User: The target is an EthD domain-containing protein from Coleophoma, and the binder is a small designed protein.
Target sequence: MPATVTLIYPLPTDTNAKPFDFTYYAEKHMPMVYEYWSSVGMTGYKVTKLEADSGYSTLCTLEWESAAAFRTAHSNQDVSTKIFGDIPNFSTVSPGIFVVGEVVASK
Starting binder sequence: GKELIEEFKEFLKKTDDEEEIEKKAKETLRELRKKLDKQEYYKFLGQLLSQLIKFGKFSFSLFNKIMKN

Predicted complex (target, then binder):
Amino acid sequence: MPATVTLIYPLPTDTNAKPFDFTYYAEKHMPMVYEYWSSVGMTGYKVTKLEADSGYSTLCTLEWESAAAFRTAHSNQDVSTKIFGDIPNFSTVSPGIFVVGEVVASK
Amino acid sequence: GKELIEEFKEFLKKTDDEEEIEKKAKETLRELRKKLDKQEYYKFLGQLLSQLIKFGKFSFSLFNKIMKN
């Protein structure tokens, strides 16, 4: 069953914090993630700038061949270290939501 | 930071109770946050999460509770 991994970054509570860096995320971070994971079951991704009144800045959805493929890929400690270690280059906060689910319908 | 992550790994080998895992993960991350700059902290966060998955003790409910801290 194809799976979607969803990450959502909240707006920082510190009003002086730098906003989410969509340029870095789209041009550096996500290409690095895809390079690591495209050979092990990641099939695509979307990055969405959320409306500020939602309380969140950023939605990232990762498309996977299966939830199992994602869990296996994420269990690689070296890759997870590099992916998570990159967060300060684009966000002052960690993801507030991180979930995986099976795709039951798409168009 | 390596010592704290290795301690967490050994803890996971012996513990199946999700509440105890949540508590230990929060304590570990709290100590790492005190000792490390932001980039290094997130590197070890990645390692901690991969260990949870590797030992079959990861859930997204657990992740969200840990990251709330």
Structures and binding effects here are all computational predictions; nothing has been measured. I53 sits on helix 3 of the binder. Is binding to the target enhanced by the I53L variant?

Model: No, it is predicted to be essentially unaltered, so the working design stays as it is. I53 packs against the target's R71 and H74. L53 keeps both contacts and adds S75. Leucine and isoleucine are nonpolar and equal in size, which probably explains why so little changes.

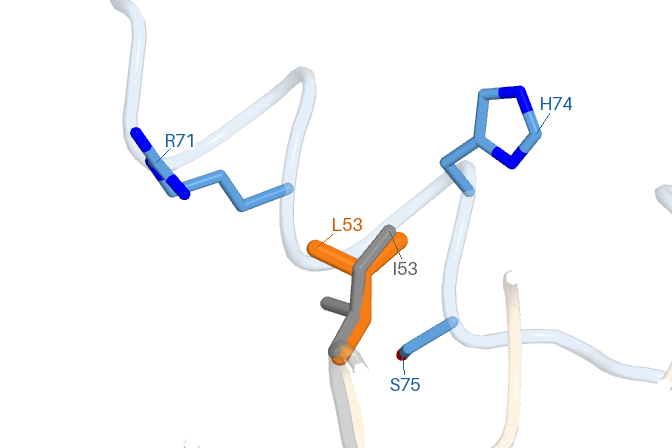
Close-up of I53L, with the old side chain gray, the new one orange and the target's R71, H74 and S75 blue. In every panel, a dashed line is a polar contact in that particular model; the discussion ignores those that don't recur across predictions.

User: Now three replacements together: K43H and Q51T on helix 3, and F58W in the loop that follows it. Would K43H/Q51T/F58W make the binder better?

Model: Probably not; it looks worse in the predictions, and the working design is kept. Before the change, K43 packs on the target's T81 and G85, Q51 only grazes Q77, and F58 packs on F98. The model gives no trustworthy placement for the three new side chains, so there are no new contacts to compare. Nor can the loss be pinned on any one of the three.

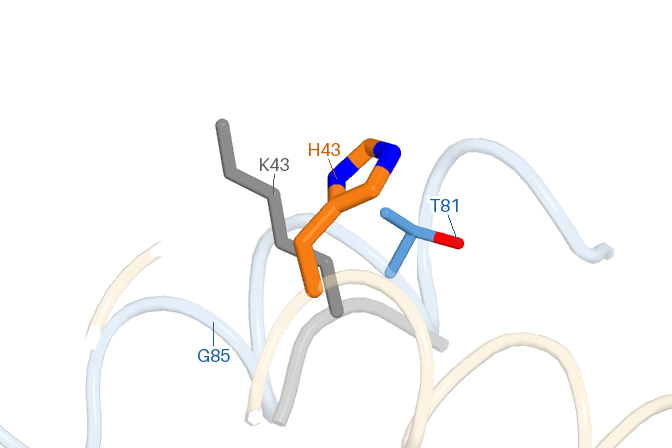
Close-up of the K43H replacement, with the target's T81 and G85.

User: L45 is on helix 3 too. Would the L45K variant be a stronger or a weaker candidate for binding the target?

Model: Weaker, it seems, going by the prediction, and L45 stays. In the working design L45 packs on the target's F84, a nonpolar side chain against an aromatic ring. K45 has no reliable modelled position. A likely reason for the loss is that lysine brings a positive charge to a spot where the binder had offered F84 a nonpolar surface.

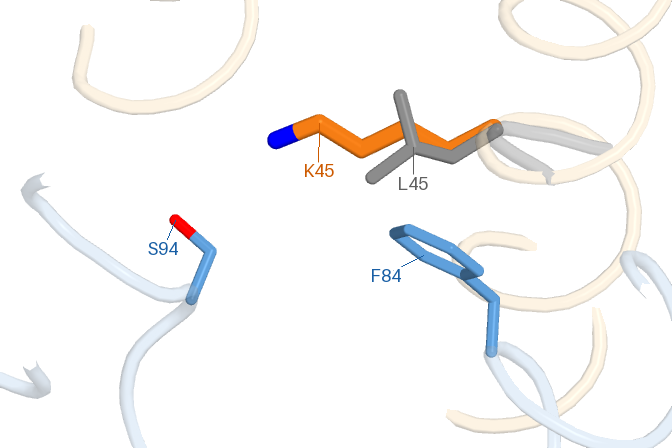
Close-up of L45K laid onto the earlier design's pose, with the target's F84 and S94.

User: Back to position 53, this time with a large aromatic. I'm curious whether I53W leaves the target bound more firmly than the working design does.

Model: No, just as firmly, by prediction, so I53 remains. The contacts do grow: W53 packs on the target's F70, R71, H74 and S75 and hydrogen-bonds to H74, while the binder's S50 gains a hydrogen bond to the backbone of S75. The contacts alone don't say why this brings no predicted benefit. A longer contact list is not necessarily a better interface.

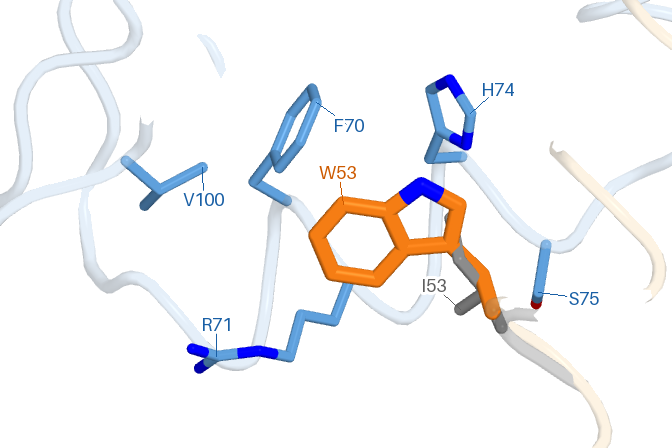
Close-up of I53W, with the target's F70, R71, H74, S75 and V100.

User: Claim: the K38N/I53R/F58I variant and the working design bind the target about equally. True or false?

Model: False; the variant is predicted to bind worse, and it is set aside. K38, on helix 3, packs on the target's P88 and hydrogen-bonds to the backbone of T92. I53 packs on R71 and H74, and F58 on F98. None of the replacements is placed with confidence. One possible contributor is I53R, which would bring a positive charge close to the target's own R71, but the three changes came together and can't be separated.

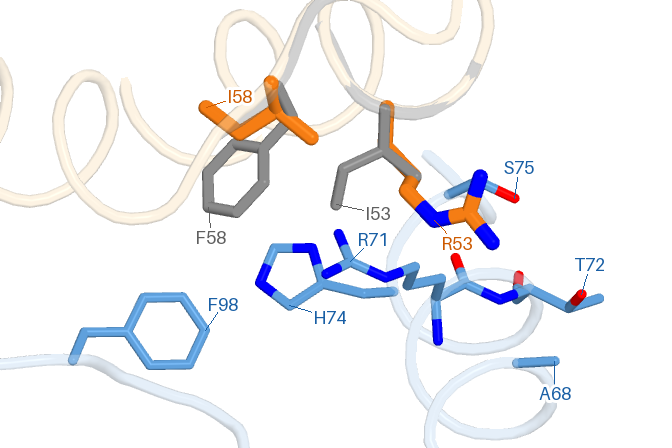
Close-up of I53R and F58I laid onto the earlier design's pose, with the target's A68, R71, T72, H74, S75 and F98.

User: K54 lies one residue further along helix 3. Would you tell me where the K54N variant stands relative to the working design in terms of binding the target?

Model: Ahead of it, by a large predicted margin, so N54 is carried forward. K54 merely brushes the target's S75, whereas N54 packs on S75 and hydrogen-bonds to its backbone. Asparagine is shorter than lysine, polar and uncharged, which probably suits this close polar contact.

Other contacts shift too. The binder's Q39 now packs on G85, L49 packs on H74, and S50 hydrogen-bonds to the backbone of H74. In exchange, Q47 loses its hydrogen bond to T81 and F58 its packing on F98.

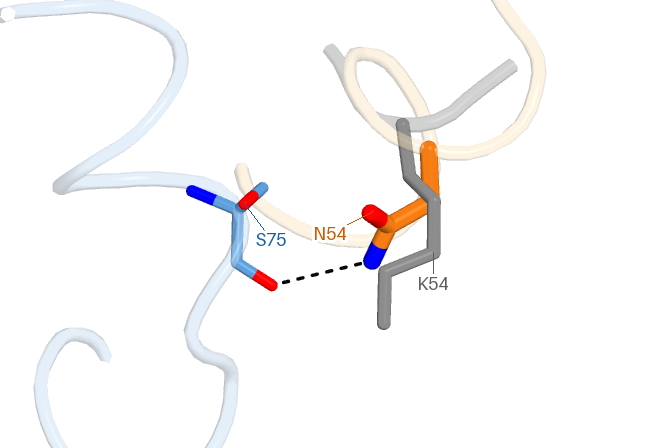
Close-up of K54N, with the target's S75.

User: With N54 in place, consider G46, midway along helix 3. Is binding to the target enhanced by the G46A variant?

Model: No, it is diminished, and the predicted drop is large. The working design keeps G46. Glycine has no side chain, and here it just touches the target's S80 and F84. Alanine adds only a methyl group, yet the model no longer finds a dependable pose. The helix may run so close to the target here that even one extra carbon is too much.

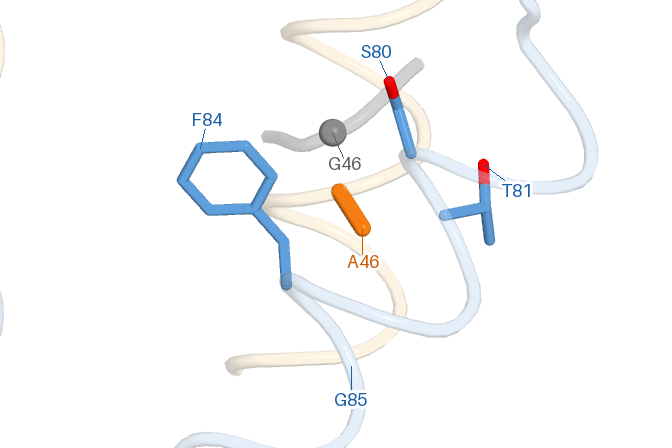
Close-up of G46A, with the target's S80, T81, F84 and G85.

User: The next set spans two helices: Y42K on helix 3, with N64D and K68R on helix 4. Would Y42K/N64D/K68R make the binder better?

Model: Probably not; it looks far worse in the predictions, and nothing is carried forward. Y42 packs on the target's I87, P88 and S94 and hydrogen-bonds to the backbone of S94. N64 packs on F98 and hydrogen-bonds to its backbone, while K68 only skims G96. No new contacts can be read with confidence. Y42K gives up an aromatic ring and N64D adds a negative charge, so either could plausibly hurt, but the variant doesn't show which does.

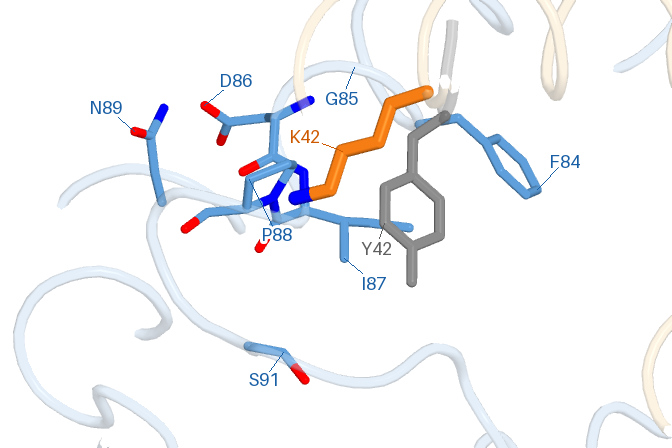
Close-up of Y42K laid onto the earlier design's pose, with the target's F84, G85, D86, I87, P88, N89 and S91.

User: And K43E/G46A/Q47L, all on helix 3: would that variant be a stronger or a weaker candidate for binding the target?

Model: Weaker, it seems, and by a wide predicted margin, so the working design stands. K43 packs on the target's T81, G46 lightly touches S80 and F84, and Q47 packs on Q77 and T81. The replacements have no settled pose. G46A alone was already predicted to be very costly, so it may account for much of this. The result therefore says little about K43E or Q47L.

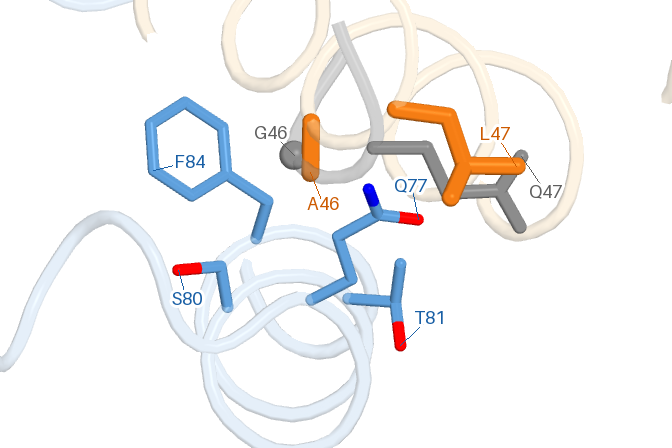
Close-up of G46A and Q47L, with the target's Q77, S80, T81 and F84.

User: L45K was tried before N54 was in place. I'm curious whether, in the present design, L45K leaves the target bound more firmly than the working design does.

Model: No, less firmly, and the predicted loss is large this time. L45 stays. It still packs on the target's F84, and K45 again lacks a credible placement. The same inference fits both backgrounds: a charged lysine is a poor substitute for a nonpolar side chain against F84.

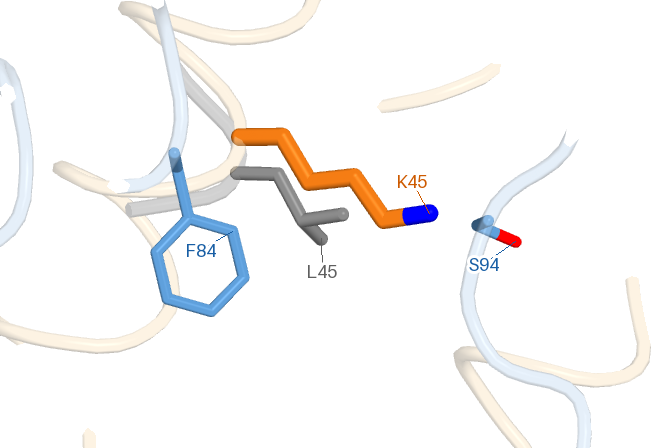
Close-up of L45K laid onto the earlier design's pose, with the target's F84 and S94.

User: Claim: the S50D/N64L/K68S variant and the working design bind the target about equally. True or false?

Model: False; the variant is predicted to bind far worse and is dropped. S50, on helix 3, packs on the target's S75 and Q77 and hydrogen-bonds to S80 and to the backbone of H74. N64 packs on F98 and hydrogen-bonds to its backbone, and K68 hardly meets G96. The model is unsure where the new side chains go. Leucine's side chain cannot hydrogen-bond, so N64L would give up that link to F98, but S50D and K68S changed at the same time and the blame can't be divided.

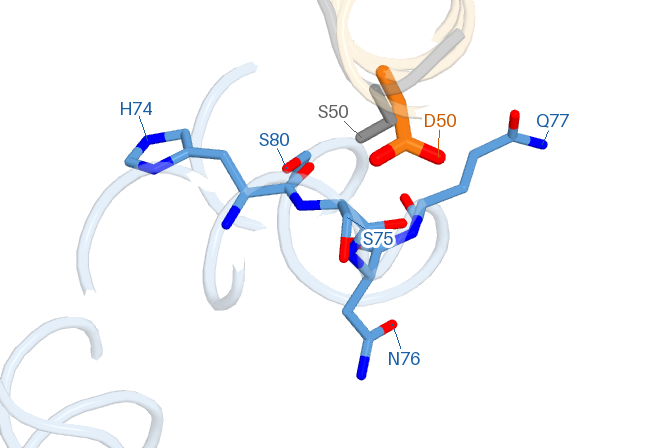
Close-up of S50D laid onto the earlier design's pose, with the target's H74, S75, N76, Q77 and S80.

User: K43E has so far appeared only alongside G46A and Q47L. On its own, where does the K43E variant stand relative to the working design in terms of binding the target?

Model: Ahead of it, with a large predicted gain, so E43 joins N54 in the working design. The direct contact hardly differs: K43 packs on the target's T81, and so does E43. Elsewhere, the binder's Y42 gains a hydrogen bond to S94. The replacement turns a positive charge into a negative one, so this edge of the interface may favor negative charge, but the listed contacts don't account for the size of the gain.

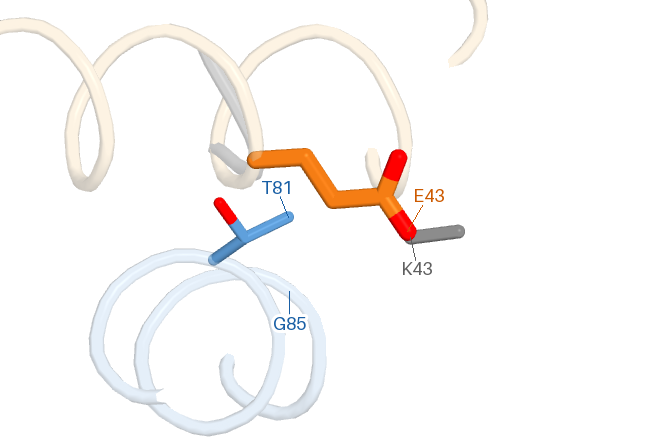
Close-up of K43E, with the target's T81 and G85.

User: Next, L49A on helix 3, F58L in the loop and F63H on helix 4. Is binding to the target enhanced by the L49A/F58L/F63H variant?

Model: No, it is predicted to be diminished, and the working design is unchanged. L49 packs on the target's H74, F84 and F98, but A49 just grazes H74. F63 packs on F84 and F98, and H63 keeps only F98. Position 58 touches R71 lightly before and after.

The binder's M67 gains packing on F84 and a hydrogen bond from its backbone to S94. Against that, Y42 loses its hydrogen bond to S94, and S50 loses those to S80 and the backbone of H74. Less nonpolar surface against F84 and F98 probably contributes, though the three changes can't be told apart.

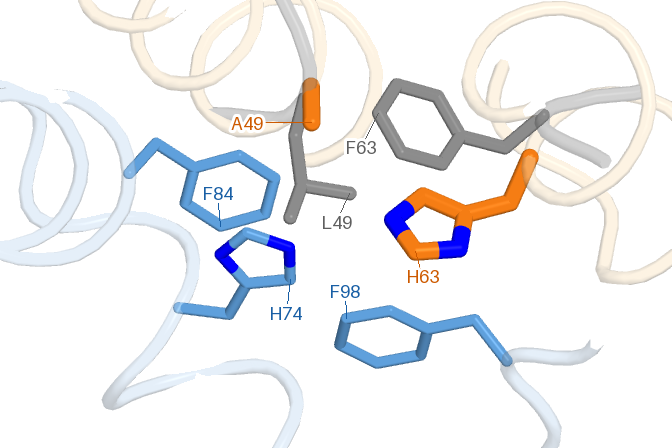
Close-up of L49A and F63H, with the target's H74, F84 and F98.

User: What about the loop position alone: would F58W make the binder better?

Model: Probably not; it looks far worse by prediction, so F58 stays. Both F58 and W58 barely reach the target's R71, so the direct contact doesn't explain the drop. The differences lie elsewhere: the binder's S50 loses its hydrogen bond to S80, F60 its packing on F70, and N64 its packing on F98. Tryptophan is larger than phenylalanine, and its bulk may disturb how the neighboring parts sit.

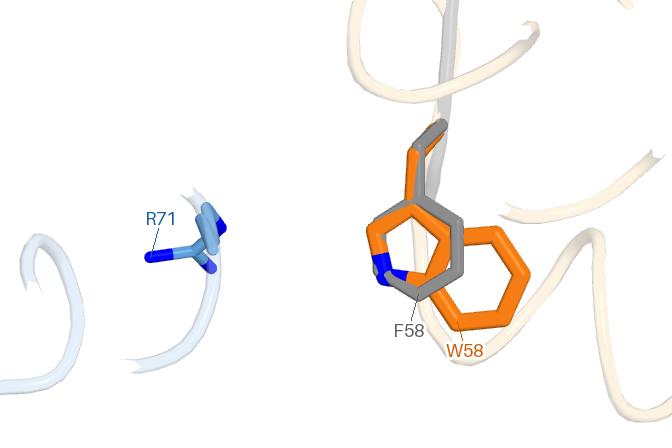
Close-up of F58W, with the target's R71.

User: Would the G46N/S50A/F63L variant be a stronger or a weaker candidate for binding the target?

Model: Weaker, it seems, and the predicted loss is large, so none of it is kept. G46 lightly touches the target's S80 and F84. S50 packs on S75 and Q77 and hydrogen-bonds to S80 and the backbone of H74. F63 packs on F84 and F98. The new side chains can't be placed reliably. Asparagine is bulkier than the alanine that already looked costly at position 46, so G46N is a reasonable suspect, but S50A and F63L may matter as well.

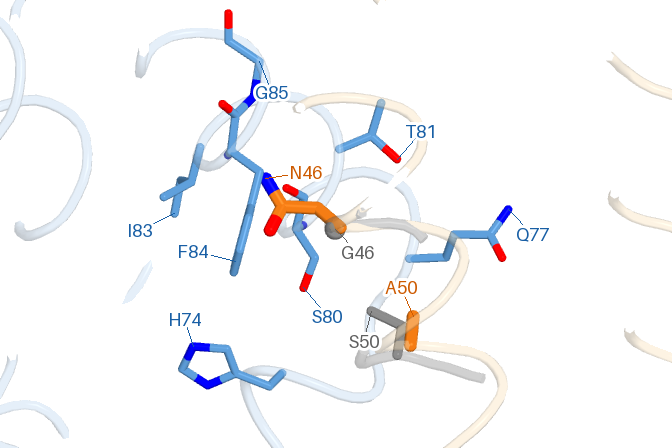
Close-up of G46N and S50A laid onto the earlier design's pose, with the target's H74, Q77, S80, T81, I83, F84 and G85.

User: K38 is near the start of helix 3. I'm curious whether K38A leaves the target bound more firmly than the working design does.

Model: No, just as firmly, by prediction, and K38 remains for now. K38 packs on the target's P88, and A38 does the same. Lysine's length and charge therefore seem dispensable here, since a small nonpolar side chain keeps the one contact listed.

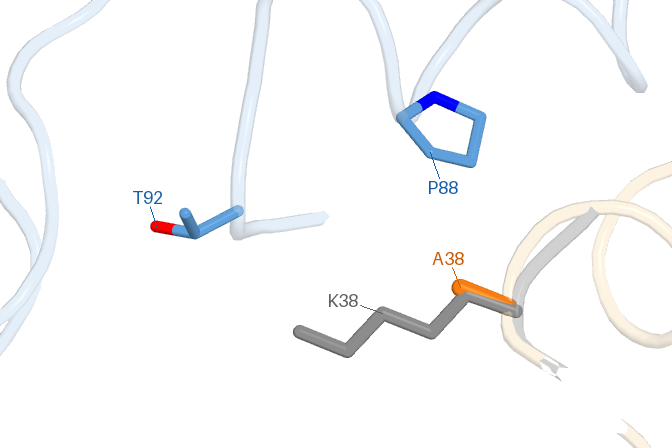
Close-up of K38A, with the target's P88 and T92.

User: Claim: the R33K/K38A/L49S variant, which adds a helix 2 change to two on helix 3, and the working design bind the target about equally. True or false?

Model: False; the variant is predicted to bind better, by a plain margin, and all three replacements are carried forward. Position 33 has no steady contact with the target before or after, and position 38 packs on P88 throughout. L49 packs on H74, F84 and F98, whereas S49 packs on H74 alone and hydrogen-bonds to it.

The binder's Q51 now packs on Q77, F58 on H74 and M67 on S94. I53 loses R71, N54 its packing on S75, and F60 its contact with F70. Serine's polarity may suit H74, but K38A alone looked neutral and neither R33K nor L49S was tried alone, so the credit stays shared.

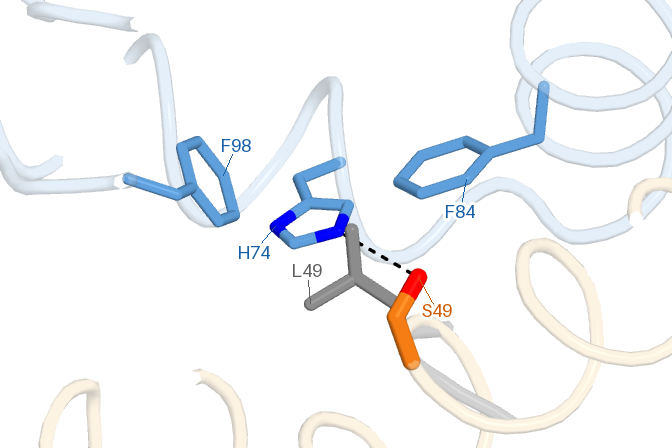
Close-up of L49S, with the target's H74, F84 and F98.

User: Which design is the overall best, and what does this target want from a binder?

Model: The best is that R33K/K38A/L49S variant, which also carries K54N and K43E. It is predicted to bind far better than the starting design.
Final binder sequence: GKELIEEFKEFLKKTDDEEEIEKKAKETLRELKKKLDAQEYYEFLGQLSSQLINFGKFSFSLFNKIMKN

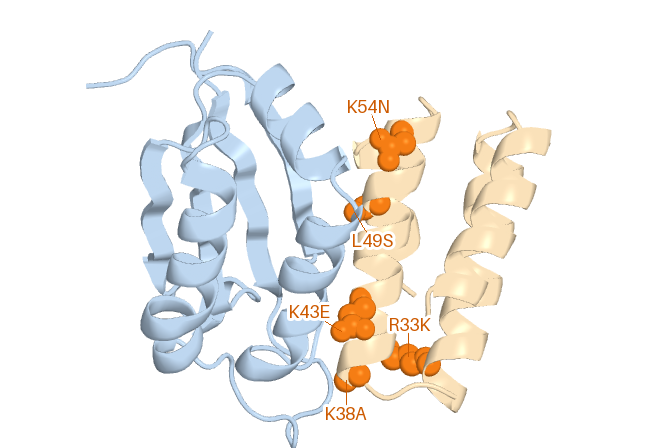
The whole final complex, with the target pale blue, the binder pale orange, and the side chains that differ from the start shown as orange spheres.

The predictions favor a binder that lays helix 3 along the target's H74–P88 stretch and sets helix 4 against F98 and its neighbors. Position 45 needs a nonpolar side chain against F84, since lysine looks worse in both backgrounds. Position 46 is best left as glycine: alanine alone is costly, and asparagine appears only in a losing group.

Polar side chains suit the H74–S80 stretch. N54 is well supported by its hydrogen bond to the backbone of S75, and S50 makes several hydrogen bonds, though it was replaced only in groups. S49 comes with the best design, but its own share is unknown. Position 53 tolerates leucine or tryptophan without gain, while arginine there is doubtful.

At position 43, glutamate is favored over lysine, for reasons the contacts leave open. Position 38 needs little more than a small side chain against P88.

Keep Y42 for I87, P88 and S94, F63 for F84 and F98, and N64 for F98. Every group that replaced one of them looks worse, though none was tested alone. F58 should stay phenylalanine: tryptophan alone looks much worse, and isoleucine and leucine appear only in losing groups. Above all, the predictions advise against charge facing F84 and added bulk at position 46.